# Side-chain swaps in a minibinder against NusB

The surface covered by the binder consisted of aromatic and aliphatic side chains from several helices, bordered by loops bearing acidic residues. It belonged to the transcription antitermination protein NusB from Ferrovibrio, and the binder was a helical protein of 65 residues. All structures here were modelled, so every effect on binding is a prediction rather than a measurement.

Target sequence: MSDGGQRRGARTDRPAGRRSVARLFAVQALYEIEFGGTNPEAVIADFRTNRQSEEIEGVQMREADADWFAEVVRGVARQQAEVDRVIKDAMPRVDALDRMEAILRYALRCAAYEIIARIDVPATTVIDEYLGIVRAFFGPREIKLANGVIDAVARKLRPGEFTA

Starting binder: FGENFTLGRELDKIKELYKKDPKEALEYYEKVEKYLKERGDINALAKLSTLRPIYKLIKKKLSNQ

The predicted pose of the binder on its target:
């Protein structure tokens, strides 16, 4: 089960997952929505029409799972109060989420949404995927914070996946 | 910028400028973009892809004059 494009067993190759790309774009879209005050449906429609075909210098990824992207963006936007409550329960200070940098906040929101709504995705997969995104934008302090928060959310909402 | 660069911090600054003066936001955006292109690190591409929609918003606001 592996060919030229997927040498995950050999390790270091590339994440070819369309969902991984979709997660990155969802965090970006949610930030764009907050930045510009734009309608989530308009951003999703623009993504389907234009953003999929854009090339960014050195980015060779071609296709995101557009339906996954749309679900995460809509899910966070429509359920933000519940998503934020779940995150805040995993944090020591009530207003810490509102004070953190926006990209970090949206990475946490997307991770929490998936843990809440997508029981078909292992919680460890959600953790690993969103930590990869956080690592792209932030340093060790933020990575450690995100790991602690997402792990705590996952253990609270999915204790059966964490039998230790 | 420097060894402790985080794009999240820079995005928040671009957002503050965008609210006050989109021309200043564009100028700062271009400095961040140039820095990312010059580093060439593996995460620069994810960071640049995040900047692209923000660029379009700034340009749209400037062109709506």
């Amino acid at each position: 089960m592996s060919d030229g494009g997927q040498r995950r067993g050999a390790r270091t190759d590339r994440p070819a997952g369309r969902r991984s790309v979709a997660r990155l774009f969802a965090v970006q879209a949610l930030y764009e929505i907050e930045f510009g005050g734009t309608n989530p449906e308009a951003v999703i429609a623009d993504f389907r029409t234009n953003r999929q075909s854009e090339e960014i210098e050195g980015v060779q990824m071609r296709e995101a799972d557009a339906d996954w992207f749309a679900e995460v963006v809509r899910g966070v936007a429509r359920q933000q109060a519940e998503v934020d409550r779940v995150i805040k329960d995993a944090m020591p200070r009530v207003d810490a989420l509102d004070r953190m940098e926006a990209i970090l906040r949206y990475a946490l929101r997307c991770a929490a949404y998936e843990i809440i709504a997508r029981i078909d995705v292992p919680a460890t997969t959600v953790i690993d995927e969103y930590l990869g995104i956080v690592r792209a934008f932030f340093g060790p302090r933020e990575i450690k914070l995100a790991n602690g928060v997402i792990d705590a959310v996952a253990r609270k909402l999915r204790p059966g996946e964490f039998t230790a | 910028f420097g060894e402790n660069f985080t794009l999240g911090r820079e995005l928040d600054k671009i957002k503050e400028l965008y609210k006050k003066d989109p021309k200043e936001a564009l100028e700062y955006y271009e400095k961040v973009e140039k820095y990312l292109k010059e580093r060439g690190d593996i995460n620069a591409l994810a960071k640049l892809s995040t900047l692209r929609p923000i660029y379009k918003l700034i340009k749209k606001k400037l062109s709506n004059q």

The binder's first and third helices lay across target Y31, F35 and F137, and the third also reached target Q28 and the loop carrying I56 and V59. Each trial made one or more swaps in the binder and was compared with the working design, the best sequence up to that point.

Trial 1. L11W, K15L and L45F were made together. L11 had rested against target Y31 and I103, K15 had paired with target E34 and touched F35, and L45 had met target V59. Predicted affinity was far lower. No reliable complex emerged, but crowding by the larger rings or loss of the salt bridge may have contributed.

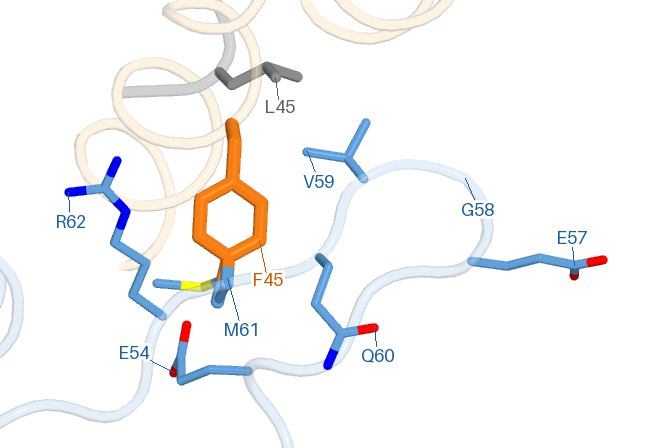
Binder L45F near target E57, V59 and M61, with the old side chain gray, the new one orange and target residues blue. Here and below, any dashes link polar atoms that lie close in one sampled model; a bond that most other predictions lack is treated as absent in the text.

Trial 2. T6M, D12V and S49T altered a threonine lying on target F138, an aspartate grazing target Y31, E101 and A102, and a serine hydrogen-bonded to target Q28. The set was predicted to be severely damaging. The binder could not be placed with confidence, and no single swap could be blamed.

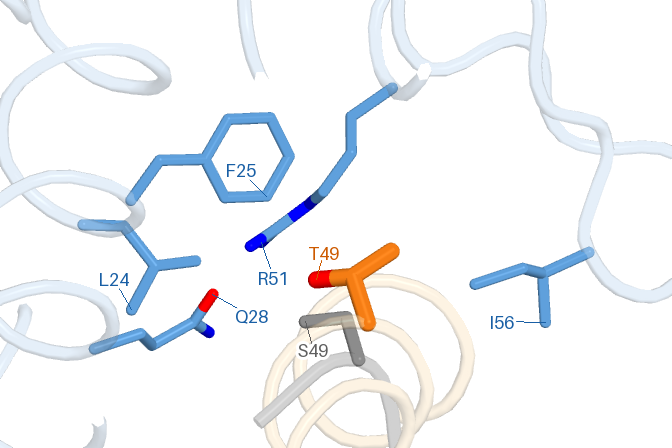
Binder S49T among target Q28, R51 and I56.

Trial 3. I14R replaced a first-helix isoleucine that leaned on target F35. Computed binding went down. The arginine found no lasting partner, binder Y18 lost its packing against the same ring, and binder K15 lost its salt bridge. A charged side chain probably made a poor cover for this aromatic surface.

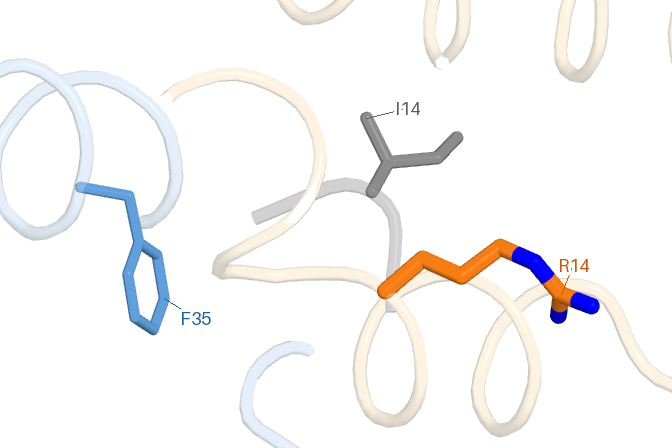
Binder I14R beside target F35.

Trial 4. L11V, K15R and L45V changed the residues facing target Y31 and I103, E34 and F35, and V59, respectively. The combination was predicted to be deleterious. Its contacts were uncertain, although valine at position 11 may have been too short to replace leucine.

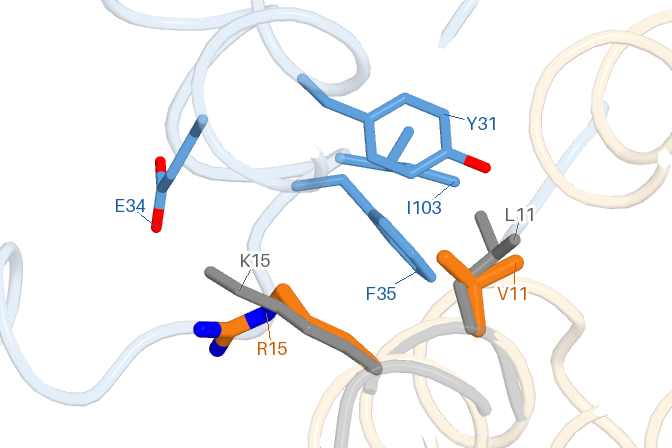
Binder K15R and L11V with target Y31, E34, F35 and I103.

Trial 5. A46I enlarged a third-helix alanine that had only brushed target L24, Q28, A136 and F137. Predicted affinity was much higher, and the variant became the working design. The isoleucine nestled against target L24, A136 and F137, apparently filling a nonpolar hollow that a methyl group could not. Elsewhere, binder D12 gained a hydrogen bond to the backbone of target A102.

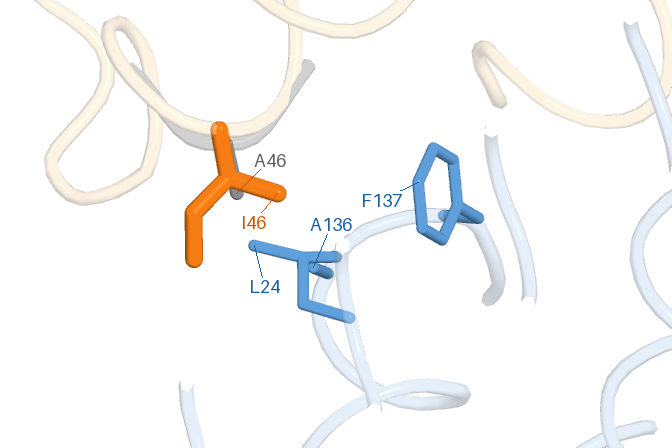
Binder A46I with target L24, A136 and F137.

Trial 6. L7I, K56W and L57Y came next. L7 had held target F137 through packing and a backbone hydrogen bond, K56 had formed a salt bridge with target E54, and L57 had touched target F35. Computed binding went down sharply. Without a dependable model, the lost charge pair and added bulk remained only possible causes.

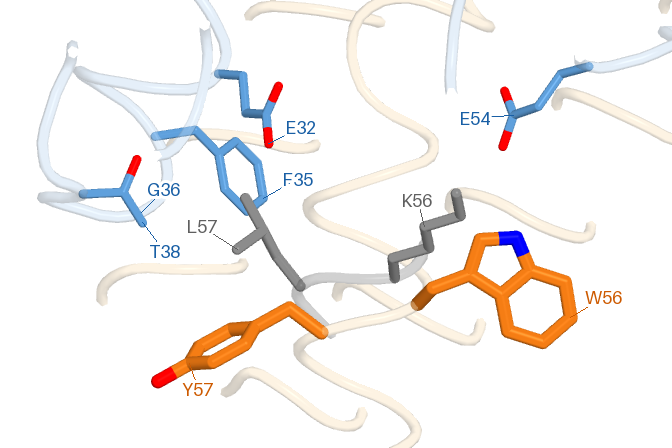
Binder L57Y and K56W, overlaid on the earlier design's pose, near target F35 and E54.

Trial 7. L7H, L45D and I46K replaced side chains lying, in turn, on target F137, on I56 and V59, and on L24, A136 and F137. Together they were predicted to be highly deleterious. No binding arrangement was well supported, plausibly because polar and charged groups are costly to strip of water against nonpolar surfaces.

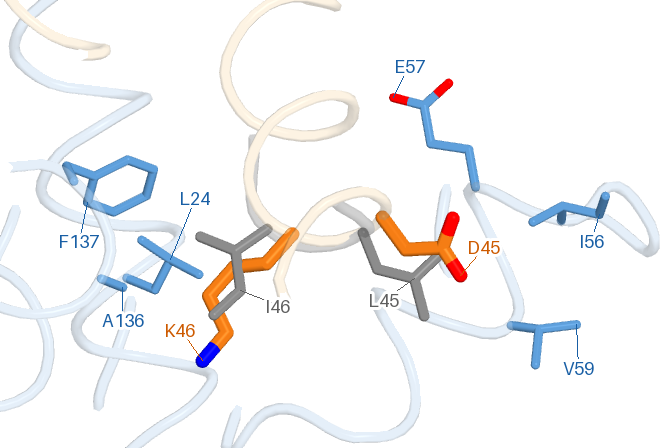
Binder I46K and L45D with target L24, I56, V59 and F137.

Trial 8. G8F, R9H and S49R were combined. G8 had made a backbone hydrogen bond with target F137, R9 had sat near the similarly charged target R141, and S49 had bonded to target Q28 and R51. Predicted affinity was lower. The phenylalanine reached target E101 and F138, the histidine had no stable contact, and the arginine kept the bond to target Q28 while pairing with E54. However, binder L7 and L11 lost their backbone hydrogen bonds to the target, suggesting that the new contacts came at the cost of the first helix's fit.

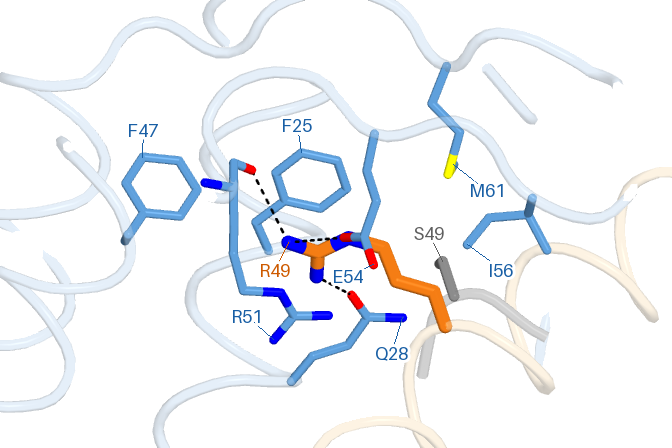
Binder S49R among target F25, Q28, R51 and E54.

Trial 9. K47S, I54P and I58N all fell in the third helix, where I54 had pressed against target Y31 and F35, while K47 and I58 had skimmed target A136 and F35. Computed binding went down steeply. The interface could not be modelled reliably. Proline, which lacks the amide hydrogen needed within a helix, was a reasonable suspect but was not tested alone.

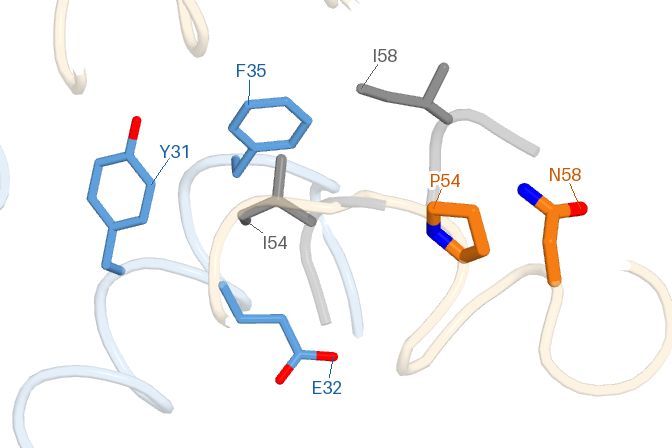
Binder I54P and I58N, overlaid on the earlier design's pose, beside target Y31, E32 and F35.

Trial 10. K15Q, L36V and L45V were introduced together. K15 had paired with target E34 near the positive R105, L36 in the second helix had lacked a steady target contact, and L45 had touched target I56 and V59. The set was predicted to be beneficial, and all three swaps entered the working design. Q15 bonded to the backbone of target E34 and stayed against F35, V36 remained uninvolved, and V45 added target T12 to the leucine's partners. Reduced repulsion or a better fit against the loops could have explained the gain.

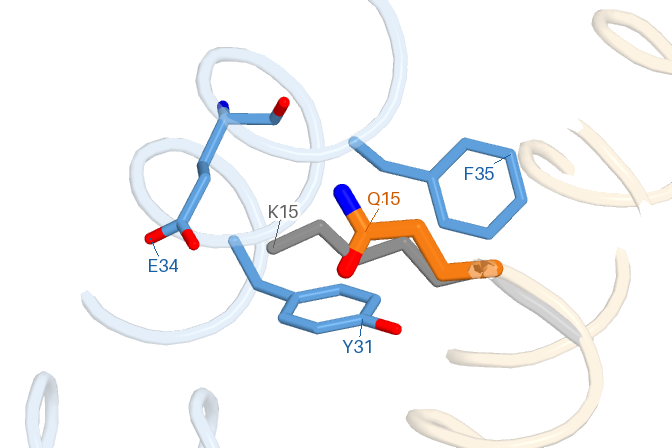
Binder K15Q with target Y31, E34 and F35.

Trial 11. Y35F removed a hydroxyl from a second-helix tyrosine with no persistent target contact. The swap was predicted to be neutral and was not kept. The phenylalanine also stayed clear of the interface, which probably explained the indifference.

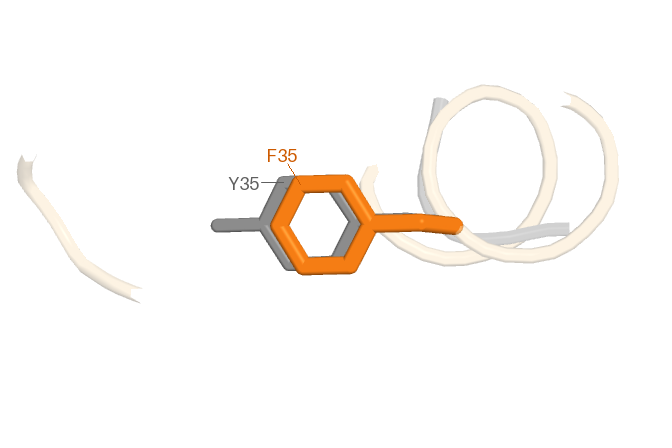
Binder Y35F, with no target residue near enough to draw.

Trial 12. L57I reshaped a third-helix side chain resting on target F35. Computed binding was essentially unchanged, so leucine stayed. Isoleucine touched target F35 and G36, suggesting that either branched hydrocarbon could cover the ring.

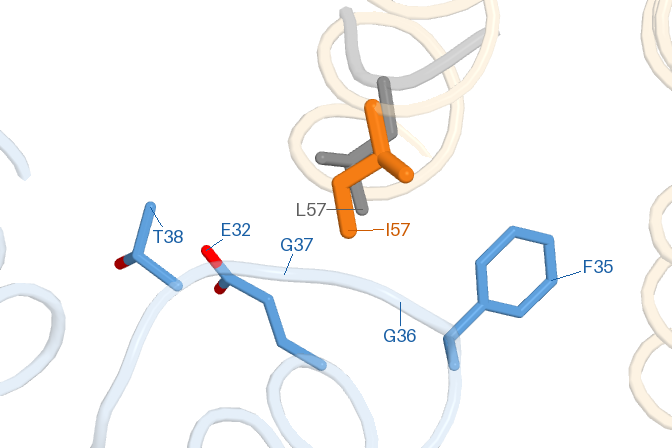
Binder L57I near target F35 and G36.

Trial 13. A44M lengthened a third-helix alanine that had no regular partner on the target. It was predicted to be tolerated, without a gain, and was set aside. Methionine reached target E57 while binder L11 lost contact with target F137, changes that may have cancelled.

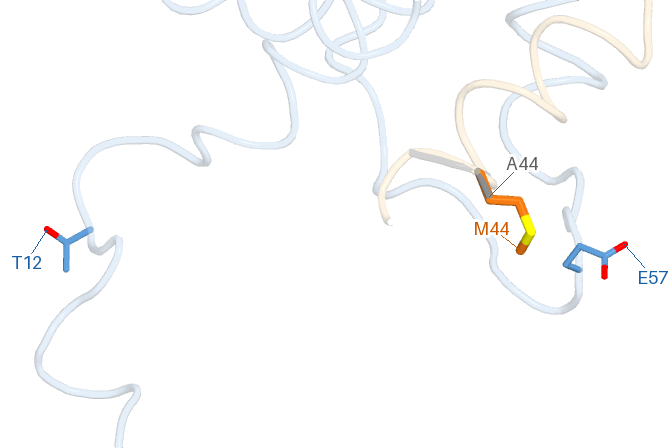
Binder A44M near target T12 and E57.

Trial 14. D12L replaced the first-helix aspartate that lay against target E101 and bonded to the backbone of A102. Predicted affinity was far lower. Leucine merely grazed target Y31, and binder L11 and P53 lost their packing against target F137 and R51. The likely cause was that a hydrocarbon side chain could not supply the aspartate's hydrogen bond.

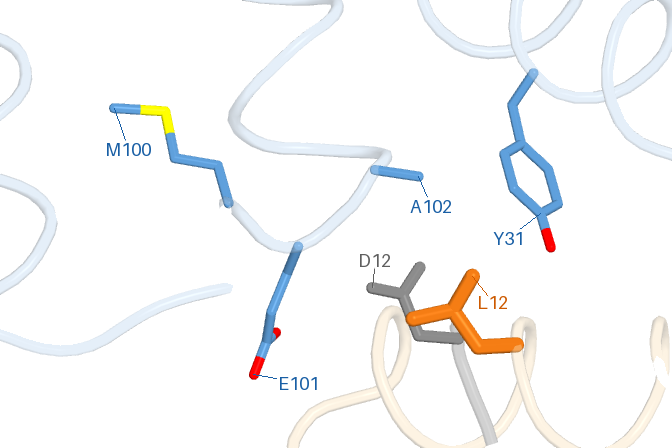
Binder D12L with target Y31, E101 and A102.

Trial 15. L48V shortened a third-helix leucine lying on target I56 and E57. The effect was predicted to be neutral, and the working design stood. Valine retained both partners, so the extra length seemed unnecessary. The salt bridge from binder K56 to target E54 disappeared without evident net cost.

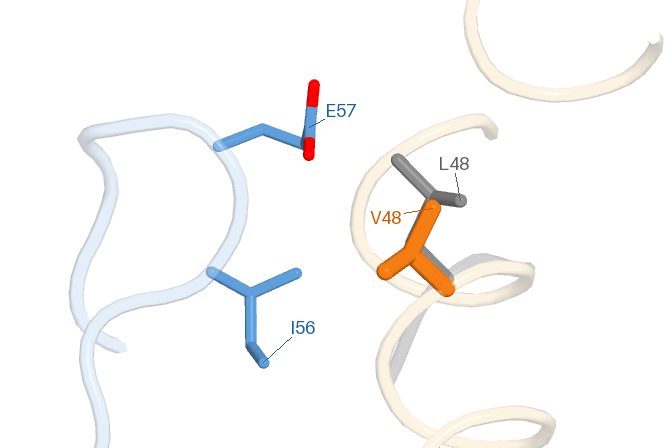
Binder L48V beside target I56 and E57.

Trial 16. D41Q removed the charge from a loop residue with no settled target contact. Computed binding held level, and aspartate was retained. Glutamine just reached target R11, and nearby binder backbone formed hydrogen bonds with target A10 and R11. The contacts did not explain why these additions brought no benefit.

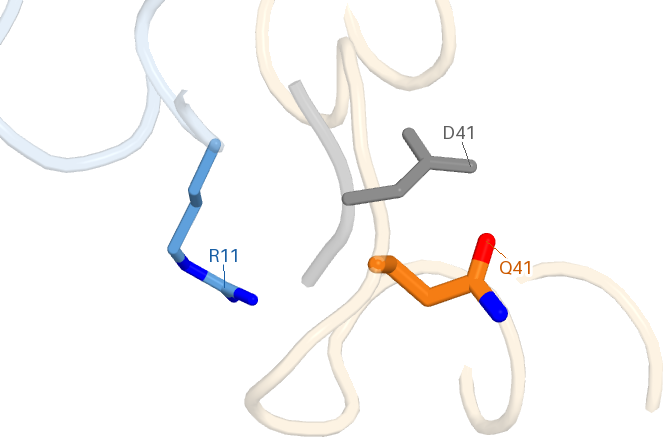
Binder D41Q near target R11.

Trial 17. Q15K restored lysine in place of the glutamine that touched target F35 and bonded to the backbone of E34. Predicted affinity was about the same, and glutamine stayed. Lysine recovered both the salt bridge with target E34 and the proximity to R105. The gain in trial 10 therefore probably owed more to L36V, L45V or both.

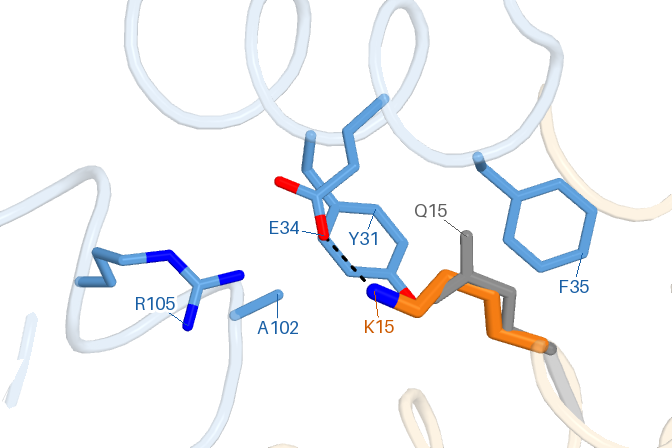
Binder Q15K with target E34, F35 and R105.

Trial 18. Q15S, A44G and I54A trimmed three side chains. Q15 had engaged target E34 and F35, A44 had lacked a steady partner, and I54 had spanned target Y31 and F35. The set was predicted to be strongly damaging. S15 and A54 still touched target F35 but lost E34 and Y31, respectively, and binder R52 released target E55 and I56. Thinner packing and a helix loosened by glycine may both have mattered.

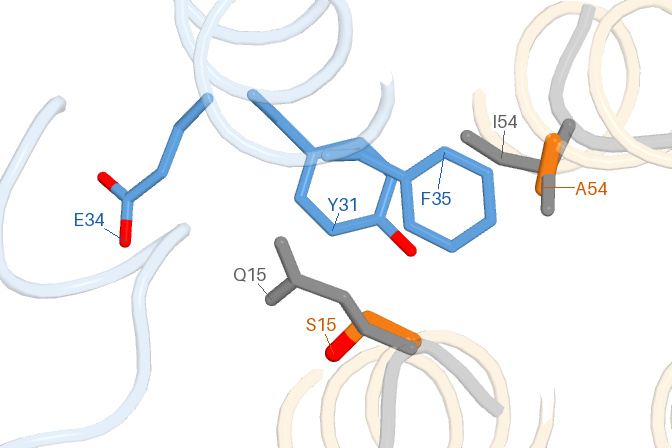
Binder Q15S and I54A with target Y31, E34 and F35.

The best design came from trial 10 and carried K15Q, L36V, L45V and A46I. Its predicted affinity was far higher than that of the starting binder, and its interface was modelled with confidence.

Final binder: FGENFTLGRELDKIQELYKKDPKEALEYYEKVEKYVKERGDINAVIKLSTLRPIYKLIKKKLSNQ

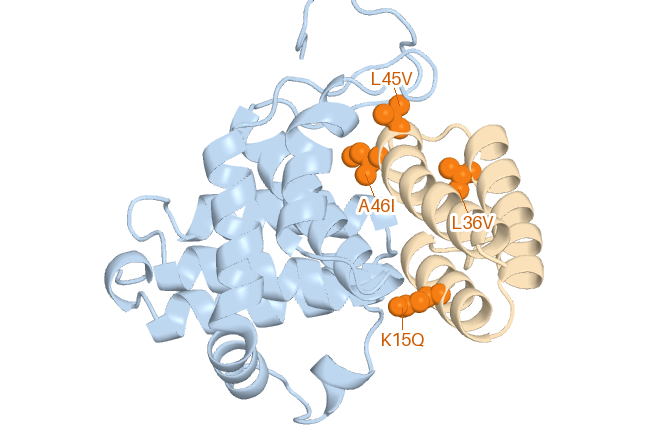
The whole final complex, with the target pale blue, the binder pale orange and side chains that differ from the start as orange spheres.

The predictions favored a largely nonpolar binder face, with L7 and L11 against target F137 and Y31, and I14, Y18, I54 and L57 around target F35. The clearest gain came from isoleucine at binder position 46, facing target L24, A136 and F137. Valine sufficed at binder positions 45 and 48, beside target I56.

Short polar side chains complemented this packing: binder D12 bonded to the backbone of target A102, and binder S49 and T50 to target Q28. Binder position 15 accepted glutamine or lysine. The predictions disfavored arginine at binder position 14 and especially leucine at 12. Less certainly, because those swaps came in groups, they argued against bulky additions at existing contacts, charges at positions 45 and 46, and proline or alanine at 54.